# Substitutions in a minibinder for a DUF306 protein

The target is a DUF306 domain-containing protein from Comamonadaceae.

Target sequence: MAPPSLPSRCMALSFFSRRLASSLLVLLVSACALPSPQQGGLPASGAALVGQEWVANQIAGVSTVLAPVPRLRWASAEQITGSGGCNAFAGRAVVSQGALQVGNLAATGRLCVALPQGGQEDRFFAVLESARTVRLVDGQLVLEDAAGQILARFAKP

Starting binder sequence: SEELLRRLRAELKKRFSDDQVNVIVELLRLRVQEGLLDPAREVTIHRKNGQSVTLPGHEVIPIFEGQ

All structures and binding effects described here are computed predictions, not experimental measurements.

## The binder's second helix

Problem. Binder L27, in the second helix, rests against target A88, F89, A90, A106 and A107. Is L27->F likely to hurt the interaction?

Solution. Yes, it is predicted to hurt badly, and no reliable pose emerges. A rigid aromatic ring may fit this alanine-rich patch less well than leucine.

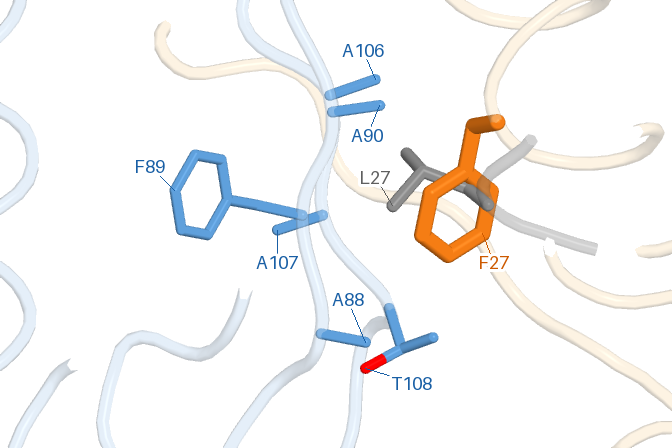
L27->F, with the old side chain gray, the new one orange, and target residues including A88, F89 and A107 blue. Each close-up shows one of several predicted models, with close polar atoms joined by dashes; only those that persist from model to model count as bonds in the text.

Problem. Earlier in the helix, binder D19 forms a salt bridge with target R92 and a hydrogen bond with target N104. Does D19->Y weaken or strengthen the association?

Solution. It greatly weakens the predicted association, leaving the binder's placement uncertain. Losing the charge that pairs with R92 is a plausible cause.

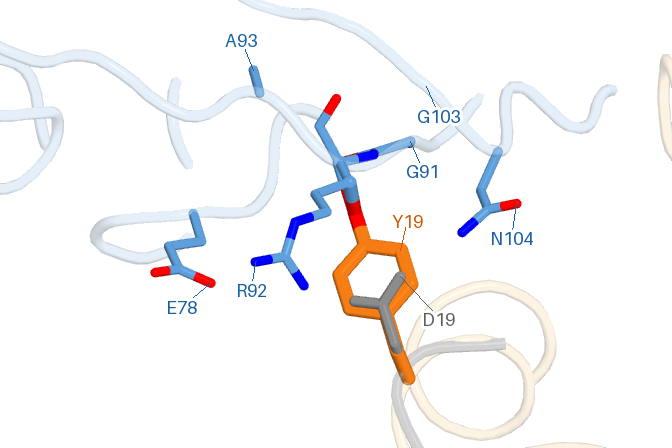
D19->Y near target R92 and N104.

Problem. At the helix's far end, binder E34 makes a salt bridge with target R110. Does E34->A make this a weaker binder?

Solution. Yes, a far weaker one in the prediction, with no dependable pose. The acid probably matters here, since alanine cannot pair with arginine.

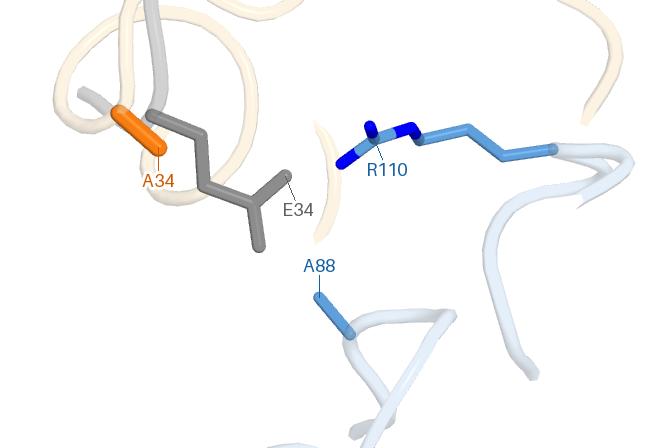
E34->A, overlaid on the earlier design's pose, with target A88 and R110.

Problem. Binder Q20, also in the helix, only grazes target N104. What is the expected outcome of Q20->R?

Solution. Binding is expected to fall sharply, and the binder cannot be placed reliably. The faint original contact does not explain so large a loss.

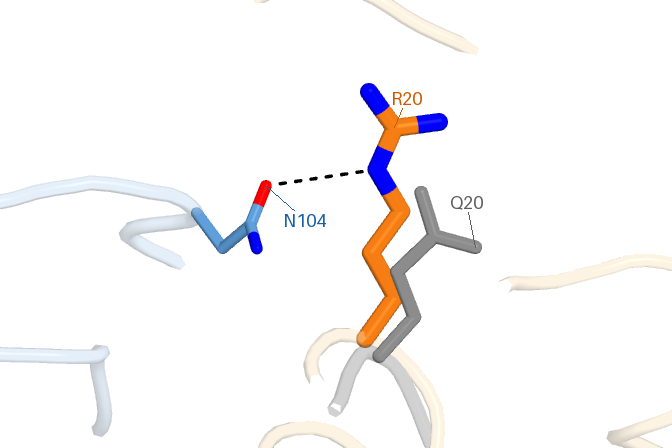
Q20->R beside target N104.

Problem. Binder L27 covers the nonpolar patch around target A88, F89 and A107. What is L27->M likely to do?

Solution. It greatly diminishes predicted binding and leaves the pose unresolved. Methionine is also hydrophobic, so the patch may need leucine's compact, branched shape.

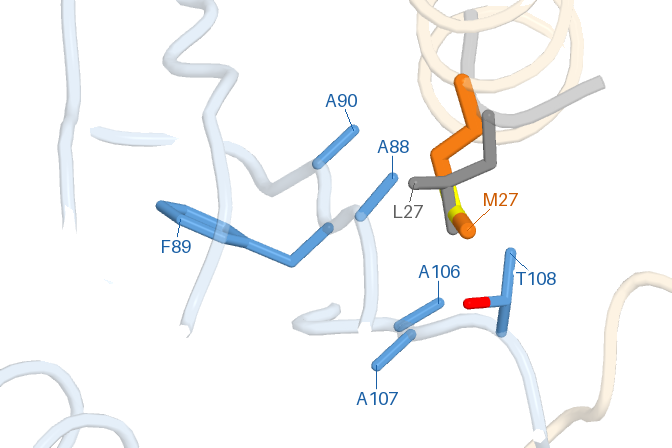
L27->M with target A88, F89, A90 and A107.

## The first strand and its surroundings

Problem. Binder N22, in the helix, has a backbone hydrogen bond with target Q79. Binder H46, in the first strand, pairs backbone to backbone with target A107. What does N22->D/H46->R do to binding?

Solution. Nothing notable is predicted, so the starting design remains the incumbent, the best so far. D22 only brushes Q79, and binder L30 loses contact with target A88. R46 reaches target G109 and keeps the A107 bond, whose reliance on backbone atoms may explain the tolerance.

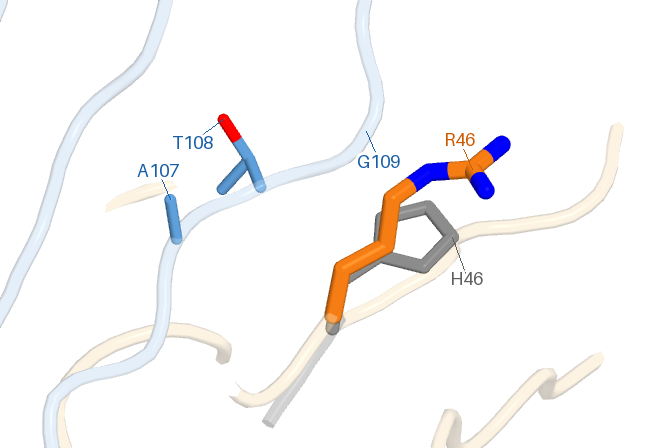
H46->R alongside target A107, T108 and G109.

Problem. Binder R47, on the same strand, makes only glancing contact with target L105 and A106. Is R47->F likely to hurt the interaction?

Solution. No, it is predicted to help greatly, and this variant becomes the incumbent. F47 lies against target N104 and A106, and binder Q20 settles onto N104. The ring probably covers this surface better than a flexible, charged chain, outweighing the contacts binder L27 loses with target A90 and A106, and binder L30 with target A88.

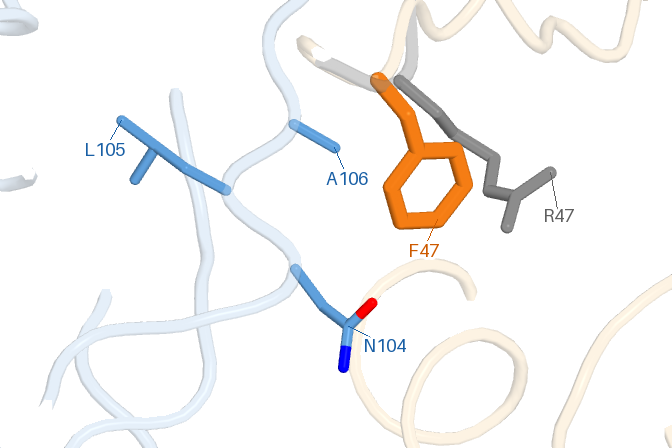
R47->F with target N104, L105 and A106.

Problem. In the following loop, binder K48 shares a backbone hydrogen bond with target L105 and touches both it and target E129. Does K48->R weaken or strengthen the association?

Solution. It strengthens the modelled association and is carried forward. R48 keeps those contacts and adds a salt bridge with E129, perhaps because its longer side chain reaches the acid more easily.

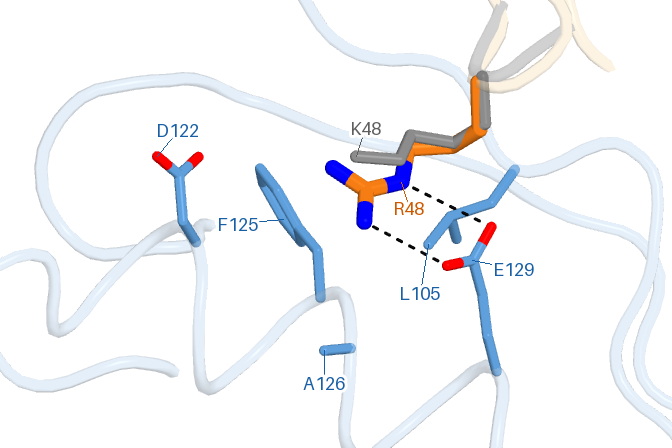
K48->R near target L105, F125 and E129.

Problem. Binder Q20 now leans on target N104, while binder H46 bonds to target A107. Does Q20->L/H46->Y make this a weaker binder?

Solution. Yes, it is predicted to be much weaker. Yet both contacts survive, Y46 meets target G109, and binder L27 and R48 gain target A106 and F125, respectively. The contacts do not explain the loss, and neither substitution can be blamed alone.

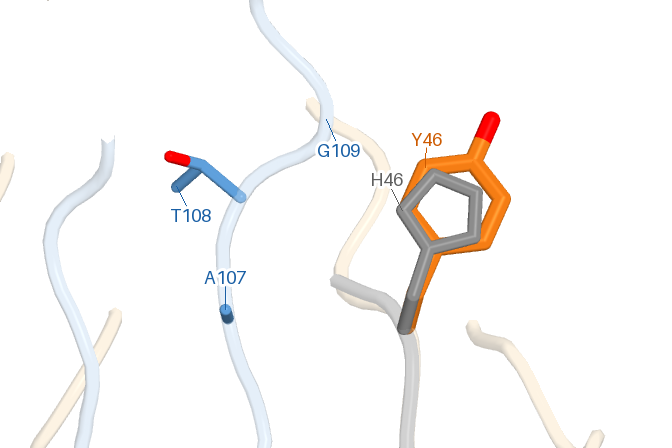
H46->Y beside target A107, T108 and G109.

Problem. Binder F47 covers target N104 and A106, while binder R48 engages target L105 and E129. What is the expected outcome of F47->V/R48->N?

Solution. Greatly diminished binding is expected. V47 merely skims L105 and A106. N48 keeps the L105 contacts and touches N104, but a hydrogen bond replaces the E129 salt bridge. Along the helix, packing is gained at target A106 and T81 and lost at target R92. Removing the ring may be the main cost, though this pair cannot isolate it.

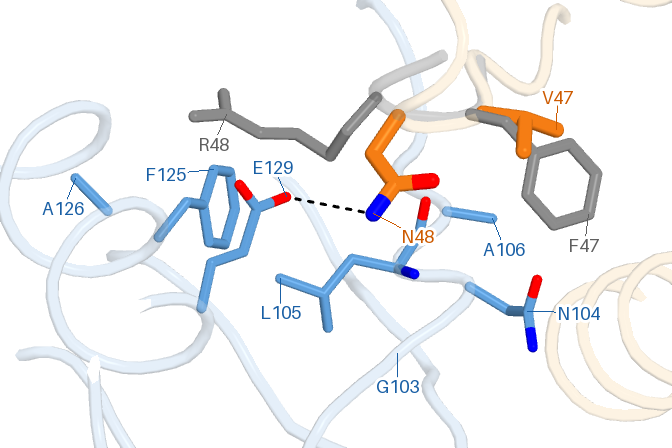
F47->V/R48->N with target N104, L105, A106 and E129.

Problem. Binder Q20 and F47 both contact target N104, and F47 also meets target A106. What is Q20->S/F47->Y likely to do?

Solution. It sharply reduces computed binding. Y47 retains both contacts, whereas S20 hardly reaches N104. Either serine's short reach or a poorly accommodated tyrosine hydroxyl could be responsible.

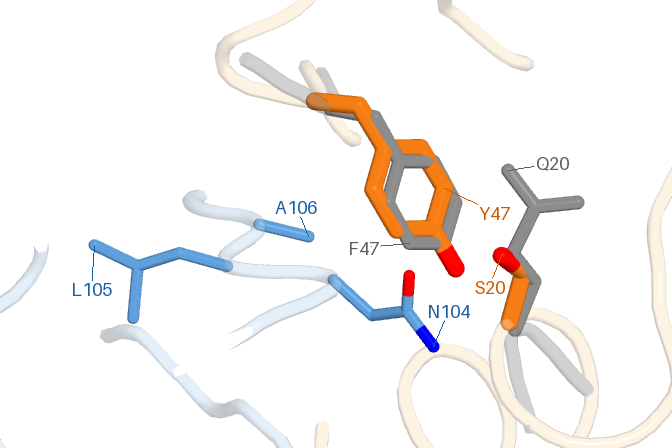
Q20->S/F47->Y near target N104, L105 and A106.

Problem. Binder D19 lies against target R92 in a salt bridge, and binder F47 sits on target N104 and A106. What does D19->T/F47->Y do to binding?

Solution. It weakens predicted binding severely. Both positions keep their packing, but neutral T19 loses the salt bridge. This fits a need for aspartate, although tyrosine at binder position 47 is again a suspect.

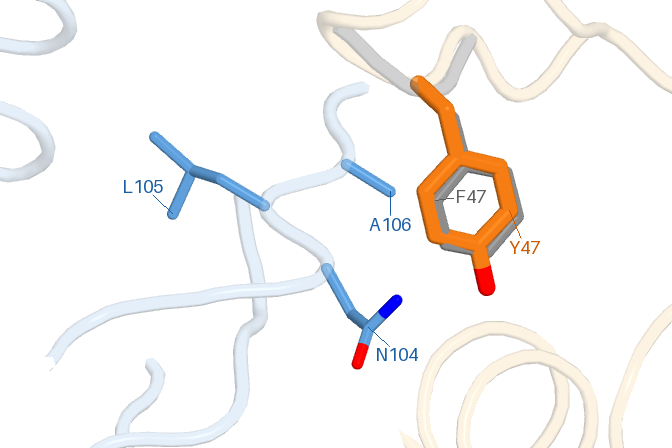
F47->Y with target N104, L105 and A106.

## The helix face and the loops

Problem. Binder S17, in a loop, has no lasting target contact, while binder V23, in the helix, rests on target A90 and G91. Is S17->N/V23->I likely to hurt the interaction?

Solution. No, the predicted interaction is about the same, and the incumbent stays. I23 adds contact with target N104, which N17 grazes. Binder L27 regains target A90 and A106, and binder E34 pairs with target R110, but binder E26 loses its packing against target Q79. There appears to be room for isoleucine, without clear benefit.

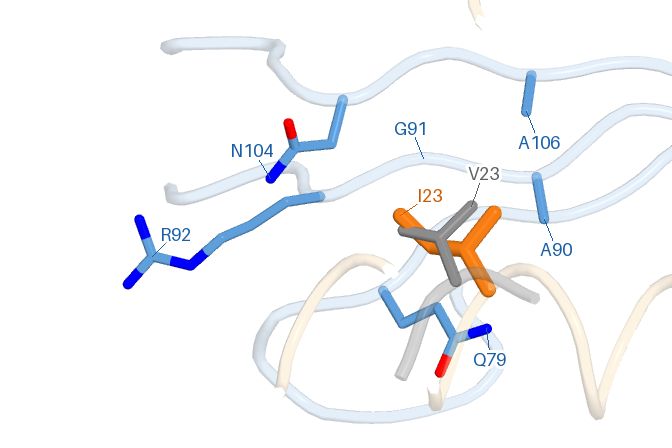
V23->I near target A90, G91 and N104.

Problem. In the incumbent, binder N22 scarcely meets target Q79. Does N22->Q weaken or strengthen the association?

Solution. It is predicted to do neither and is not kept. The longer Q22 does lie against Q79, suggesting that this contact is worth little.

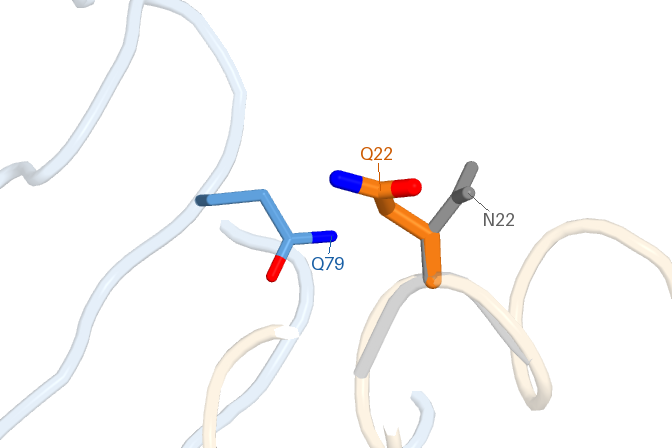
N22->Q beside target Q79.

Problem. Binder L27 currently contacts target A88, F89 and A107. Does L27->E make this a weaker binder?

Solution. Yes, modelled binding is far weaker, with no trustworthy pose. Burying a charge against this nonpolar patch is probably costly.

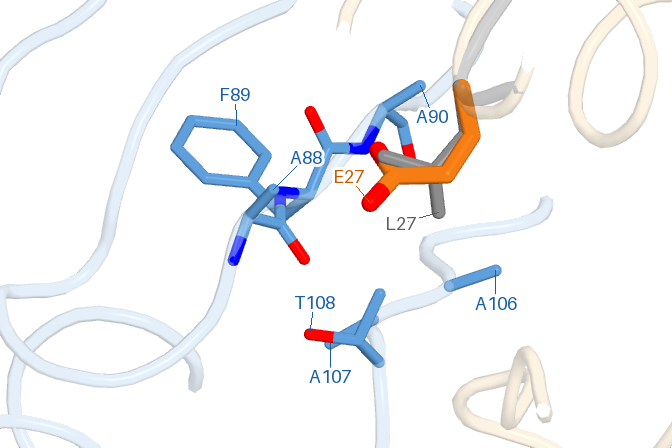
L27->E, overlaid on the earlier design's pose, with target A88, F89 and A107.

Problem. Further along the helix, binder L30 skims target T81, G82, A88 and F89, and binder R31 brushes target A88 and T108. What is the expected outcome of L30->F/R31->L?

Solution. Improved binding is expected, and both substitutions join the incumbent. F30 presses against T81, G82 and A88, and L31 against T108. Binder L27 regains target A90, and binder E34 forms a salt bridge with target R71. Fuller nonpolar packing probably helps, though neither substitution can take the credit alone.

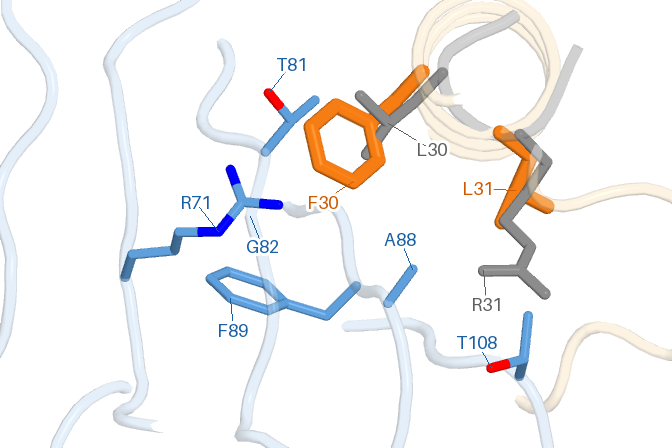
L30->F/R31->L with target T81, G82, A88 and T108.

Problem. Binder E26, in the helix, rests on target Q79. Binder R48 holds target L105 and forms a salt bridge with target E129. What is E26->N/R48->V likely to do?

Solution. Little change is predicted, so the incumbent stands. N26 adds a hydrogen bond to Q79, while V48 keeps the L105 contacts but loses E129. Either the new bond compensates, or the salt bridge matters less than K48->R suggests.

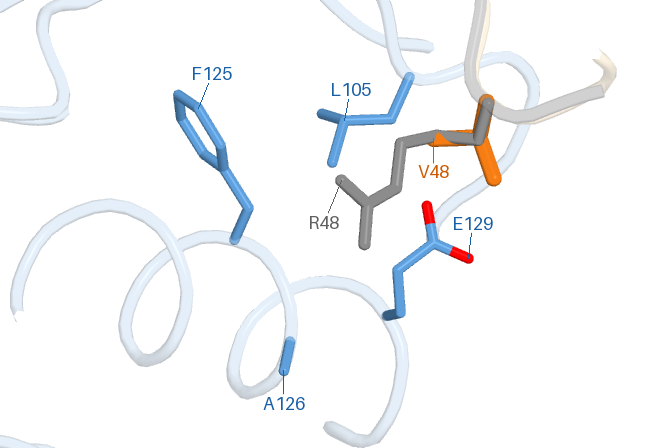
R48->V near target L105, F125 and E129.

## The whole interface

The best design carries L30->F/R31->L/R47->F/K48->R. It has a confidently modelled interface and is predicted to bind far better than the starting design.

Final binder sequence: SEELLRRLRAELKKRFSDDQVNVIVELLRFLVQEGLLDPAREVTIHFRNGQSVTLPGHEVIPIFEGQ

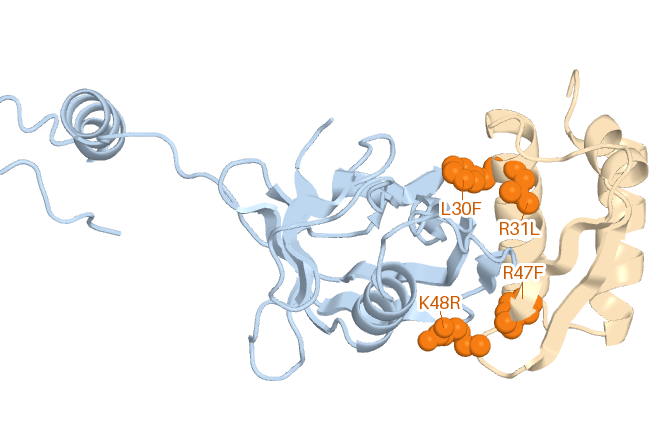
The final complex, with the target pale blue, the binder pale orange, and side chains that differ from the start as orange spheres.

On the binder's second helix, the predictions favor a nonpolar face flanked by acids. Leucine at position 27 suits the patch around target A88, F89 and A107, supported by valine or isoleucine at binder position 23 and by the F30 and L31 pair. At the ends, binder D19 pairs with target R92, and binder E34 with target R71 or R110.

On the strand and loop, they favor backbone bonds from binder positions 46 and 48 to target A107 and L105, with phenylalanine between them covering target N104 and A106. Arginine is preferred to lysine at binder position 48, although valine is tolerated alongside E26->N.

The predictions argue against removing either flanking acid or replacing binder L27 with a ring, a charge or even methionine. Binder Q20 and F47 are also best retained, though most of that evidence comes from paired substitutions. Extra contacts alone are no assurance of better predicted binding.